Editing a minibinder against a pentapeptide repeat protein

The target is a pentapeptide repeat-containing protein from Gammaproteobacteria.

Target sequence: SDLAGGDFRGLDLRLLDAARVDFSDAYFRGADLRGVDLREARLEGASLAHAQISGTYFPLRLAPDEIRMSVNFGTRLRYLPEP

Starting binder: DISVEYMLDAMLHDVRSAIKAVAEGKQFDVEQLADAIASMLKYLIEKYKNDGDLQQMLIEIYQELSKMAESGIYSEEGLREVGDGVSDFLRAIQ

In silico complex, binder last:
Amino acid sequence: SDLAGGDFRGLDLRLLDAARVDFSDAYFRGADLRGVDLREARLEGASLAHAQISGTYFPLRLAPDEIRMSVNFGTRLRYLPEP
Amino acid sequence: DISVEYMLDAMLHDVRSAIKAVAEGKQFDVEQLADAIASMLKYLIEKYKNDGDLQQMLIEIYQELSKMAESGIYSEEGLREVGDGVSDFLRAIQ
């Protein structure tokens, strides 16, 4: 599933099955992602401005500060370097 | 807490992405990136309200970005100037 660059602003995504979905560079401003499991999704470059993320599971390569920054300001998510 | 240096690094990354988006003609992406940069600048302007010299540097960066946002016309040169201003601010707080 390739949804790179997609516009998901304001959508209720709580029932989303995100396994192996490519959300690179996607826009989630104001989206409801509560409880969604994004651990197997690709989110590099995505923006989370003001998204609801209580209980959302993020890929391990995304540092908590990156996620918080994106939620607060809409910055594009940057992955930690691979070991 | 997110450090100011971390925020500025993320901001520079988004400026570079915006320059690329301008070069590729991706106006929607440019607008979203500029909004994120503006949001961070507004936060920092308030954060530095008690250091007028540093706050003025941020205000000037914000004004340059705002001119492009008001016209809706973003240029690589204009965004490069925004990035240079952010880099100068980062150097000033080291």

None of these binders has been made or tested, and every structure and binding effect is a computed prediction.

The first mutant is Asp14→Glu, in the binder's first helix, where the aspartate hydrogen-bonds to the backbone of target Arg76. The edit is predicted to improve binding. Glutamate keeps that bond and also rests against the target's Thr75 and Arg76, so its extra methylene probably helps it reach this loop. This becomes the working design.

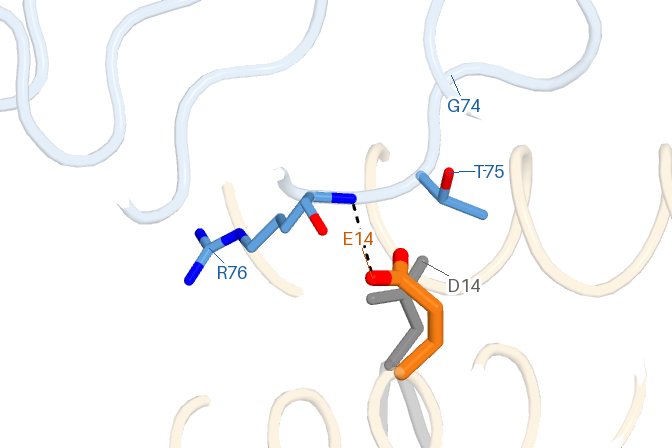
Asp14→Glu beside target Gly74, Thr75 and Arg76, with the old side chain gray, the new one orange and the target's residues blue. Each close-up shows one of several predicted models, with close polar atoms joined by dashes; the text goes by what most predictions agree on, which may be fewer bonds.

Ile2→Tyr changes a residue in the binder's opening loop that lies against Asp65, Arg68 and Met69 on a target helix. Computed binding goes down. Tyrosine leaves Asp65, reaches Phe73 and hydrogen-bonds to Asn72 and the Arg68 backbone. The added contacts don't explain the loss, and isoleucine stays.

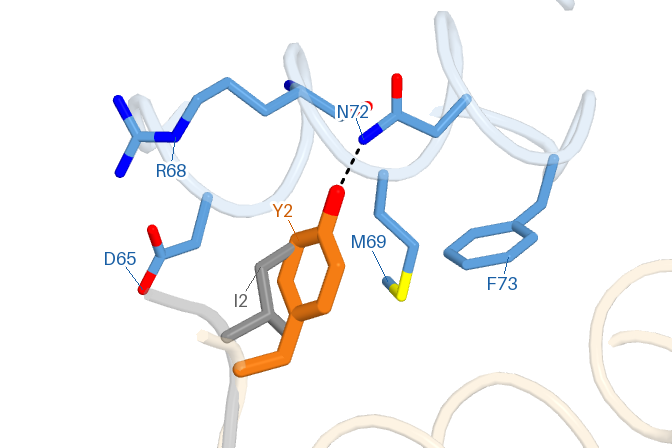
Ile2→Tyr with target Asp65, Arg68, Met69, Asn72 and Phe73.

His13→Tyr replaces a first-helix ring that leans on target Arg78. Predicted binding is about the same. Tyrosine leans on the same arginine, suggesting that either ring will serve, and the working design keeps histidine.

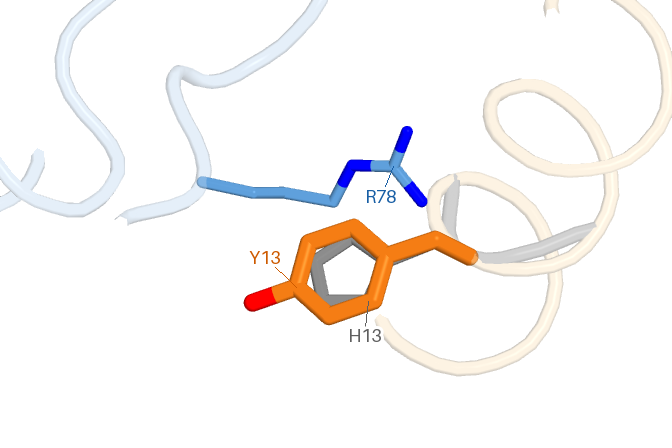
His13→Tyr next to target Arg78.

Next comes Tyr6→Asp/Phe28→Met/Asp35→Lys/Tyr43→Lys. In the first helix, Tyr6 touches the target's Asp65, Glu66 and Met69 and hydrogen-bonds to Glu66. In the second, Phe28 covers target Arg9 and Tyr27, Asp35 forms a salt bridge with target Arg29, and Tyr43 meets target Phe73. The mutant is predicted to bind far worse and is dropped. It has no reliable modelled pose, but placing Asp6 near acids and Lys35 near an arginine could cause repulsion.

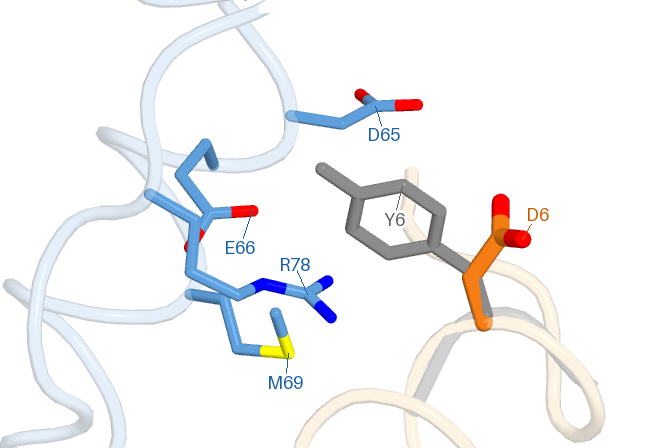
Tyr6→Asp, overlaid on the earlier design's pose, with target Asp65, Glu66, Met69 and Arg78.

Phe28→Arg/Leu33→Arg/Ser39→Ala/Glu76→Gln alters three second-helix residues: Phe28 on target Arg9 and Tyr27, Leu33 on target Arg76, and Ser39 on target Phe73. The binder's own Glu76, in its fourth helix, makes no lasting contact. The result is a large predicted loss, and the mutant is discarded. Ala39 still meets Phe73, but the new arginines sit close to target Arg9 and Arg76. Like charges are the likely trouble, though no edit is isolated.

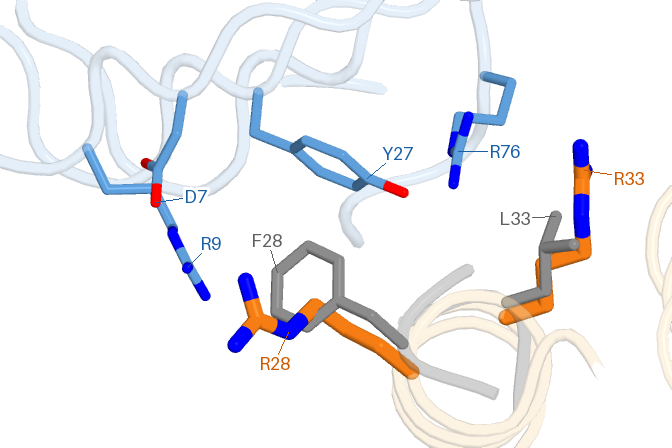
Phe28→Arg and Leu33→Arg among target Asp7, Arg9, Tyr27 and Arg76.

Asp29→Leu swaps a second-helix residue that hydrogen-bonds to target Tyr27. It scores below the working design in predicted binding, so aspartate stays. Leucine only grazes the target's Tyr27 and Arg76, apparently giving up the bond without finding useful packing in return.

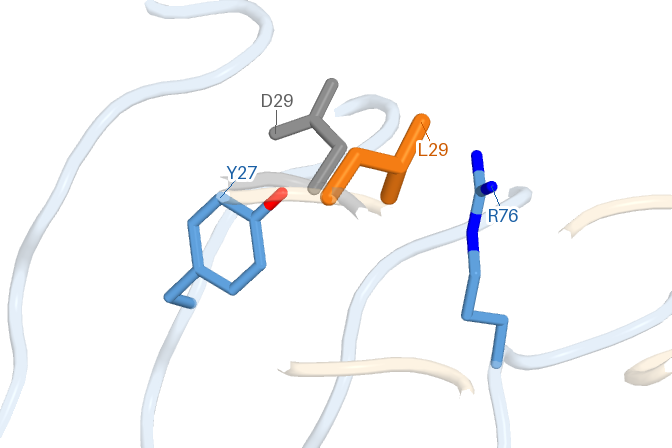
Asp29→Leu near target Tyr27 and Arg76.

A turn along that helix, Gln32→Met changes another neighbor of target Tyr27. Computed binding goes up, and the edit joins the working design. Methionine lies on the same ring, so the contacts offer no clear explanation, but a flexible nonpolar chain may suit an aromatic face better than an amide does.

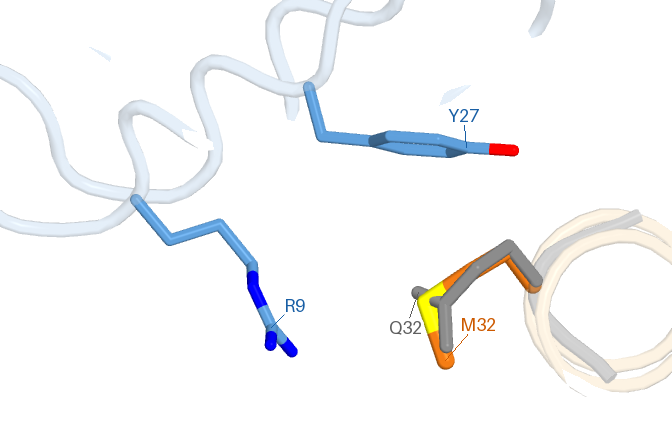
Gln32→Met with target Arg9 and Tyr27.

In Ile2→Tyr/Glu14→Phe/Leu33→Phe/Asp35→Glu, the outgoing Ile2 touches the target's Asp65, Arg68 and Met69. Glu14 meets target Thr75 and bonds to the Arg76 backbone, Leu33 rests on Arg76, and Asp35 only brushes target Arg29. The set is predicted to impair binding severely and is left behind. No dependable pose emerges, though phenylalanine cannot make Glu14's hydrogen bond, and Tyr2 was already unfavorable alone.

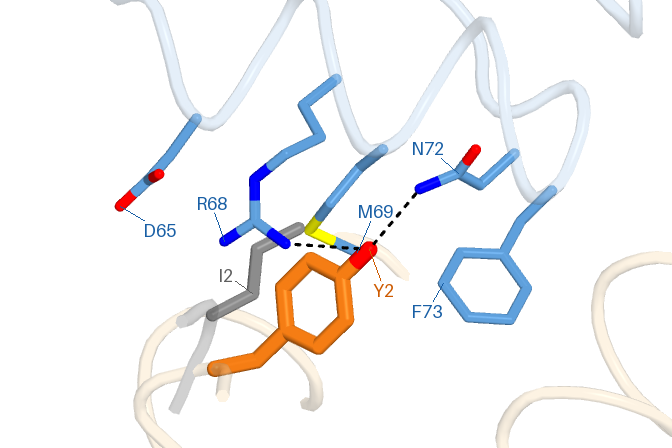
Ile2→Tyr shown with target Asp65, Arg68, Met69, Asn72 and Phe73.

Ile2→Val/Ala10→Leu/Phe28→Val/Leu33→Gln revisits Ile2 on the target helix, Phe28 on target Arg9 and Tyr27, and Leu33 on target Arg76. Ala10, in the first helix, touches target Met69. Computed binding falls steeply, and nothing is kept. Leu10 extends to Thr75 and Arg78 and Gln33 stays on Arg76, but Val2 loses Arg68 and Val28 hardly reaches Tyr27. The smaller valines may leave too much surface uncovered, although any of the edits could contribute.

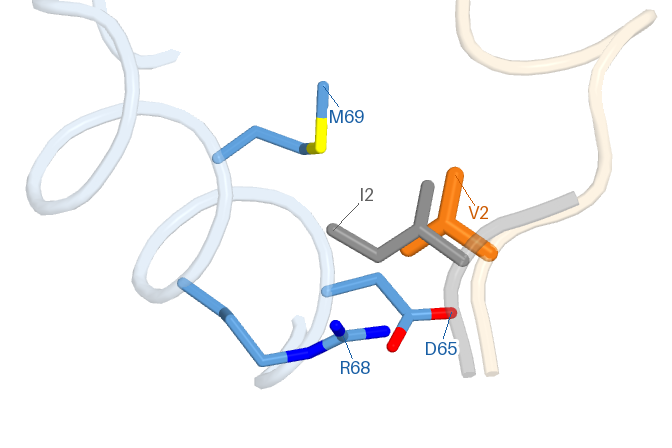
Ile2→Val beside target Asp65, Arg68 and Met69.

Met7→Val shortens a first-helix side chain that rests on target Phe73. This mutant is predicted to bind worse and is set aside. Valine touches target Met69 instead, and the binder's Ile2, Ala10 and Ala36 lose some packing. Methionine's length is probably what lets it reach the ring.

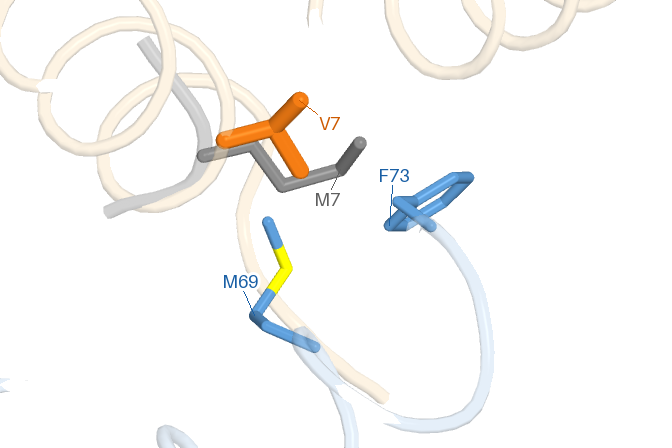
Met7→Val with target Met69 and Phe73.

Tyr6→Arg replaces the ring that sits on target Asp65 and Met69 and hydrogen-bonds to Glu66. The edit is predicted to impair binding, so tyrosine remains. Arginine keeps the packing partners and forms salt bridges with both acids, which leaves the loss unexplained by contacts. One possibility is that these ion pairs don't repay the cost of stripping water from the charges.

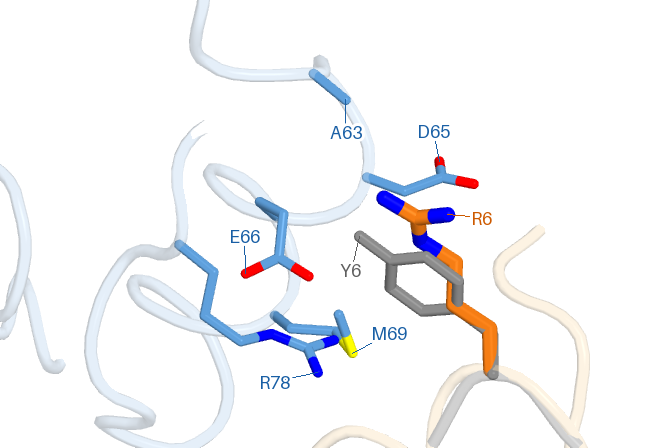
Tyr6→Arg among target Ala63, Asp65, Glu66, Met69 and Arg78.

Leu33→Asp changes the second-helix residue lying against target Arg76. Here there is a predicted gain, and the working design takes the edit. Aspartate forms a salt bridge with Arg76, and the binder's Ser17 now hydrogen-bonds to it too. An acid likely complements this arginine better than a hydrocarbon does.

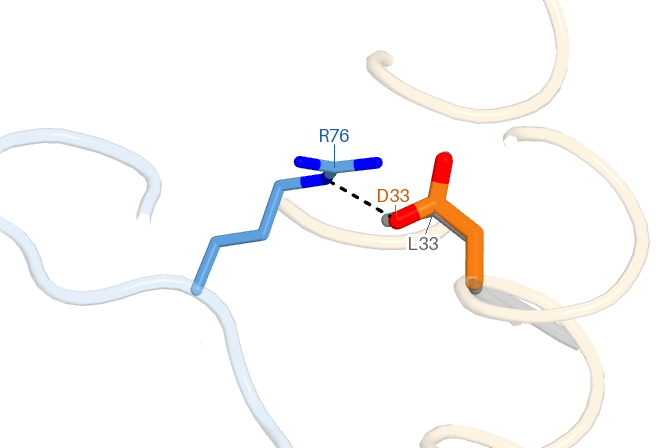
Leu33→Asp facing target Arg76.

His13→Tyr returns in this new background, with histidine still against target Arg78. Computed binding again holds about level. Tyrosine makes the same contact, its hydroxyl apparently adding little, and it is not adopted.

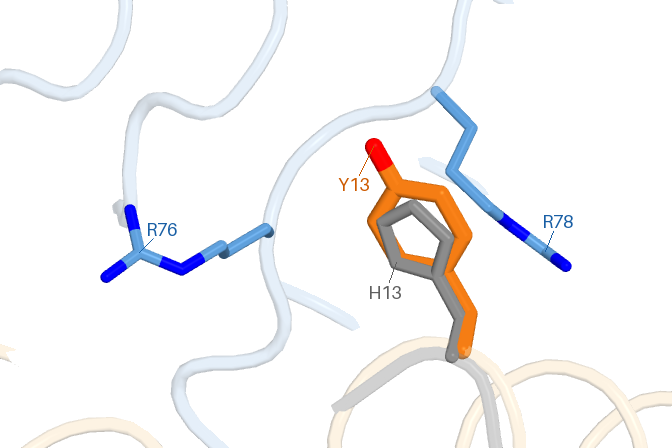
His13→Tyr with target Arg76 and Arg78.

Tyr6→Leu/His13→Phe/Asp29→Phe/Met40→Thr spans the first two helices. Beforehand, Tyr6 contacts the target's Asp65, Glu66 and Met69, His13 leans on Arg78, Asp29 bonds to Tyr27, and Met40 covers Phe73 and Thr75. The combination is predicted to bind better and becomes the working design. Leu6 keeps Asp65 and Met69, Phe13 spans Arg76 and Arg78, Phe29 finds Gly5 and Asp25, and Thr40 scarcely reaches the target. The binder's Phe28 also picks up target Asp7, and Met32 picks up Ser47. Broader packing may outweigh the lost hydrogen bonds, but no single edit can take the credit.

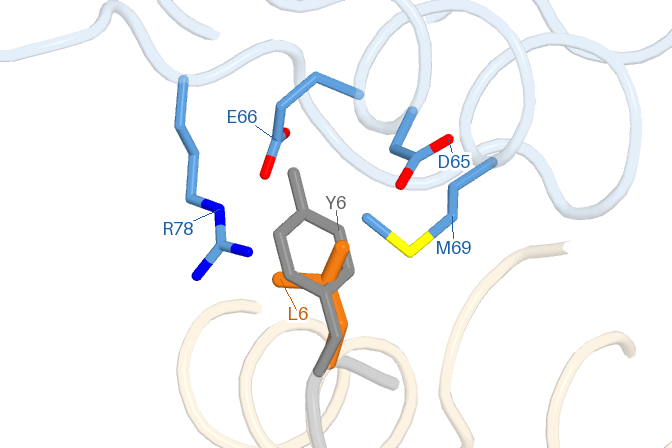
Tyr6→Leu beside target Asp65, Glu66, Met69 and Arg78.

With Asp1→Leu/Glu14→Lys/Phe28→Asn/Ala36→Gln, the terminal Asp1 starts out just skimming target Arg68. Glu14 holds the target's Thr75 and Arg76, Phe28 lies on its Asp7 and Tyr27, and second-helix Ala36 fits against its Gly74 and Thr75. The mutant scores far below the working design in predicted binding and is abandoned. Its pose is uncertain, but lysine may repel Arg76 and glutamine may crowd the loop.

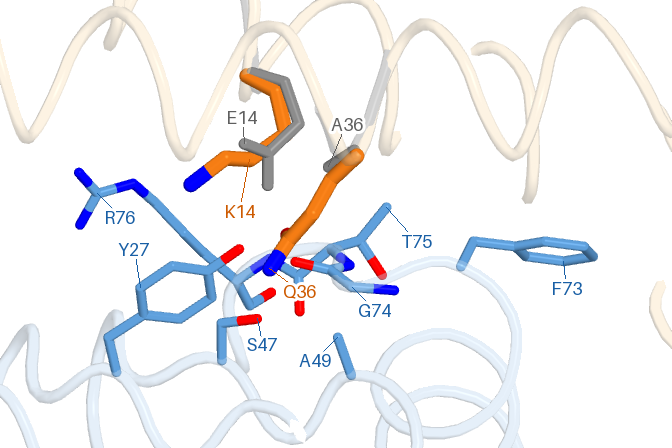
Glu14→Lys and Ala36→Gln, overlaid on the earlier design's pose, near target Phe73, Gly74, Thr75 and Arg76.

Phe29→His exchanges the ring resting on target Gly5 and Asp25. Computed binding drops, and phenylalanine stays. Histidine instead touches and hydrogen-bonds to target Arg76, while binder Met32 loses Ser47 and Arg76. The new bond seems a poor substitute for the packing it replaces.

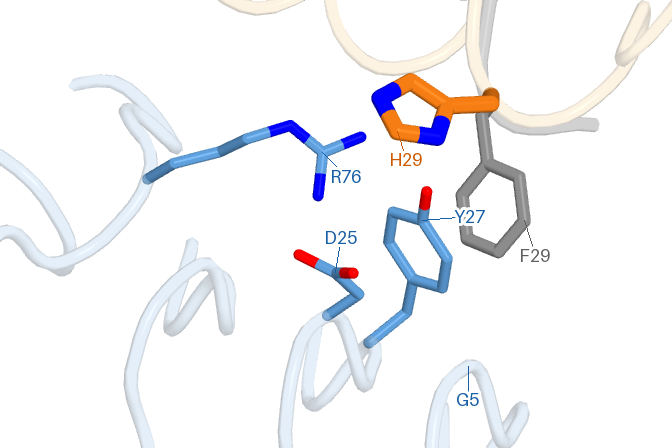
Phe29→His with target Gly5, Asp25, Tyr27 and Arg76.

Phe29→Asp puts the original residue in place of that same ring on target Gly5 and Asp25. Predicted binding is essentially unchanged, and the working design retains phenylalanine. Aspartate regains its hydrogen bond to target Tyr27, which seems worth about as much as the ring's packing. This suggests the earlier combined gain did not depend on Phe29.

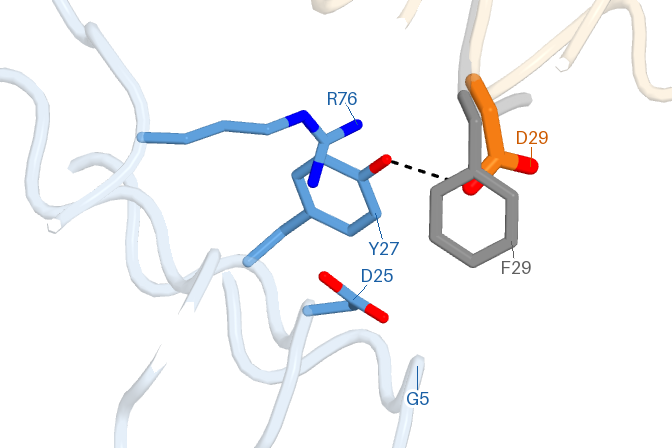
Phe29→Asp with target Gly5, Asp25, Tyr27 and Arg76.

Leu6→Trp/Phe13→Tyr/Asp35→Trp/Ser39→Val enlarges Leu6 on target Asp65 and Met69, Phe13 on Arg76 and Arg78, Asp35 in its salt bridge with Arg29, and Ser39 on Phe73. It brings a predicted loss and is not kept. Trp6 reaches Ala63 and bonds to Glu66 but leaves Met69, while Trp35 trades the salt bridge for packing on the target's Arg29, Ala49 and His50. Tyr13 and Val39 keep their partners, so the tryptophans are plausible, unproven causes.

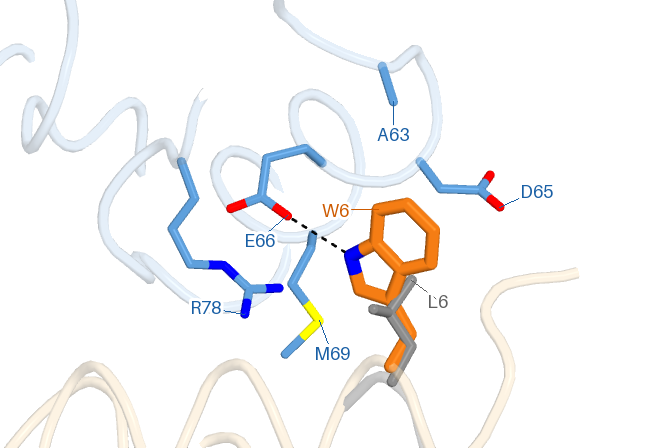
Leu6→Trp among target Ala63, Asp65, Glu66, Met69 and Arg78.

Glu14→Asp shortens the acid that touches target Thr75 and Arg76 and bonds to the Arg76 backbone. The mutant is predicted to bind worse, so glutamate stays. Aspartate keeps those contacts, but the binder's Phe28, Phe29 and Met32 lose target Asp7, Gly5 and Ser47 respectively. The shorter chain may shift how the binder sits.

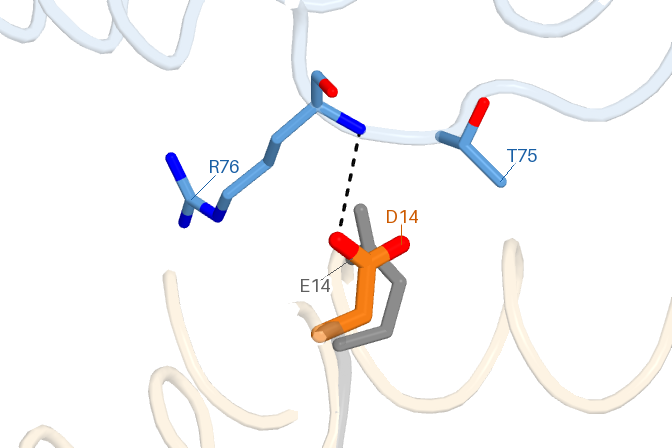
Glu14→Asp beside target Thr75 and Arg76.

The best design carries Tyr6→Leu/His13→Phe/Asp14→Glu/Asp29→Phe/Gln32→Met/Leu33→Asp/Met40→Thr. It is predicted to bind far better than the start, with a confidently modelled interface.

Final binder: DISVELMLDAMLFEVRSAIKAVAEGKQFFVEMDADAIASTLKYLIEKYKNDGDLQQMLIEIYQELSKMAESGIYSEEGLREVGDGVSDFLRAIQ

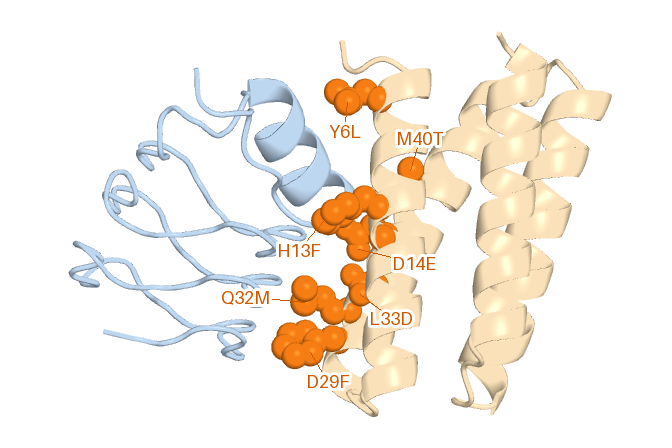
The final complex, with the target pale blue, the binder pale orange and side chains that differ from the start as orange spheres.

For this target, the predictions favor acids around Arg76: glutamate at binder position 14 to meet its backbone, and aspartate at 33 to pair with its side chain. The binder's Asp9 and Asp35 also form salt bridges with target Arg78 and Arg29, though neither was tested alone. Position 13 takes a ring against Arg78.

Elsewhere they favor nonpolar packing, with binder Ile2 and Met7 on the target helix bearing Met69 and Phe73, and Met32 on target Tyr27. Position 29 does equally well with phenylalanine or aspartate, and worse with leucine or histidine. Leu6, Phe28 and the small Ala36 belong to the best predicted interface, but their support comes only from combined edits.

The predictions argue against positive charges near the target's arginines, and against arginine at binder position 6 despite the acids opposite it. They also disfavor tyrosine at 2 and valine at 7. Extra hydrogen bonds and salt bridges do not reliably improve computed binding, so it pays to check what each new contact replaces.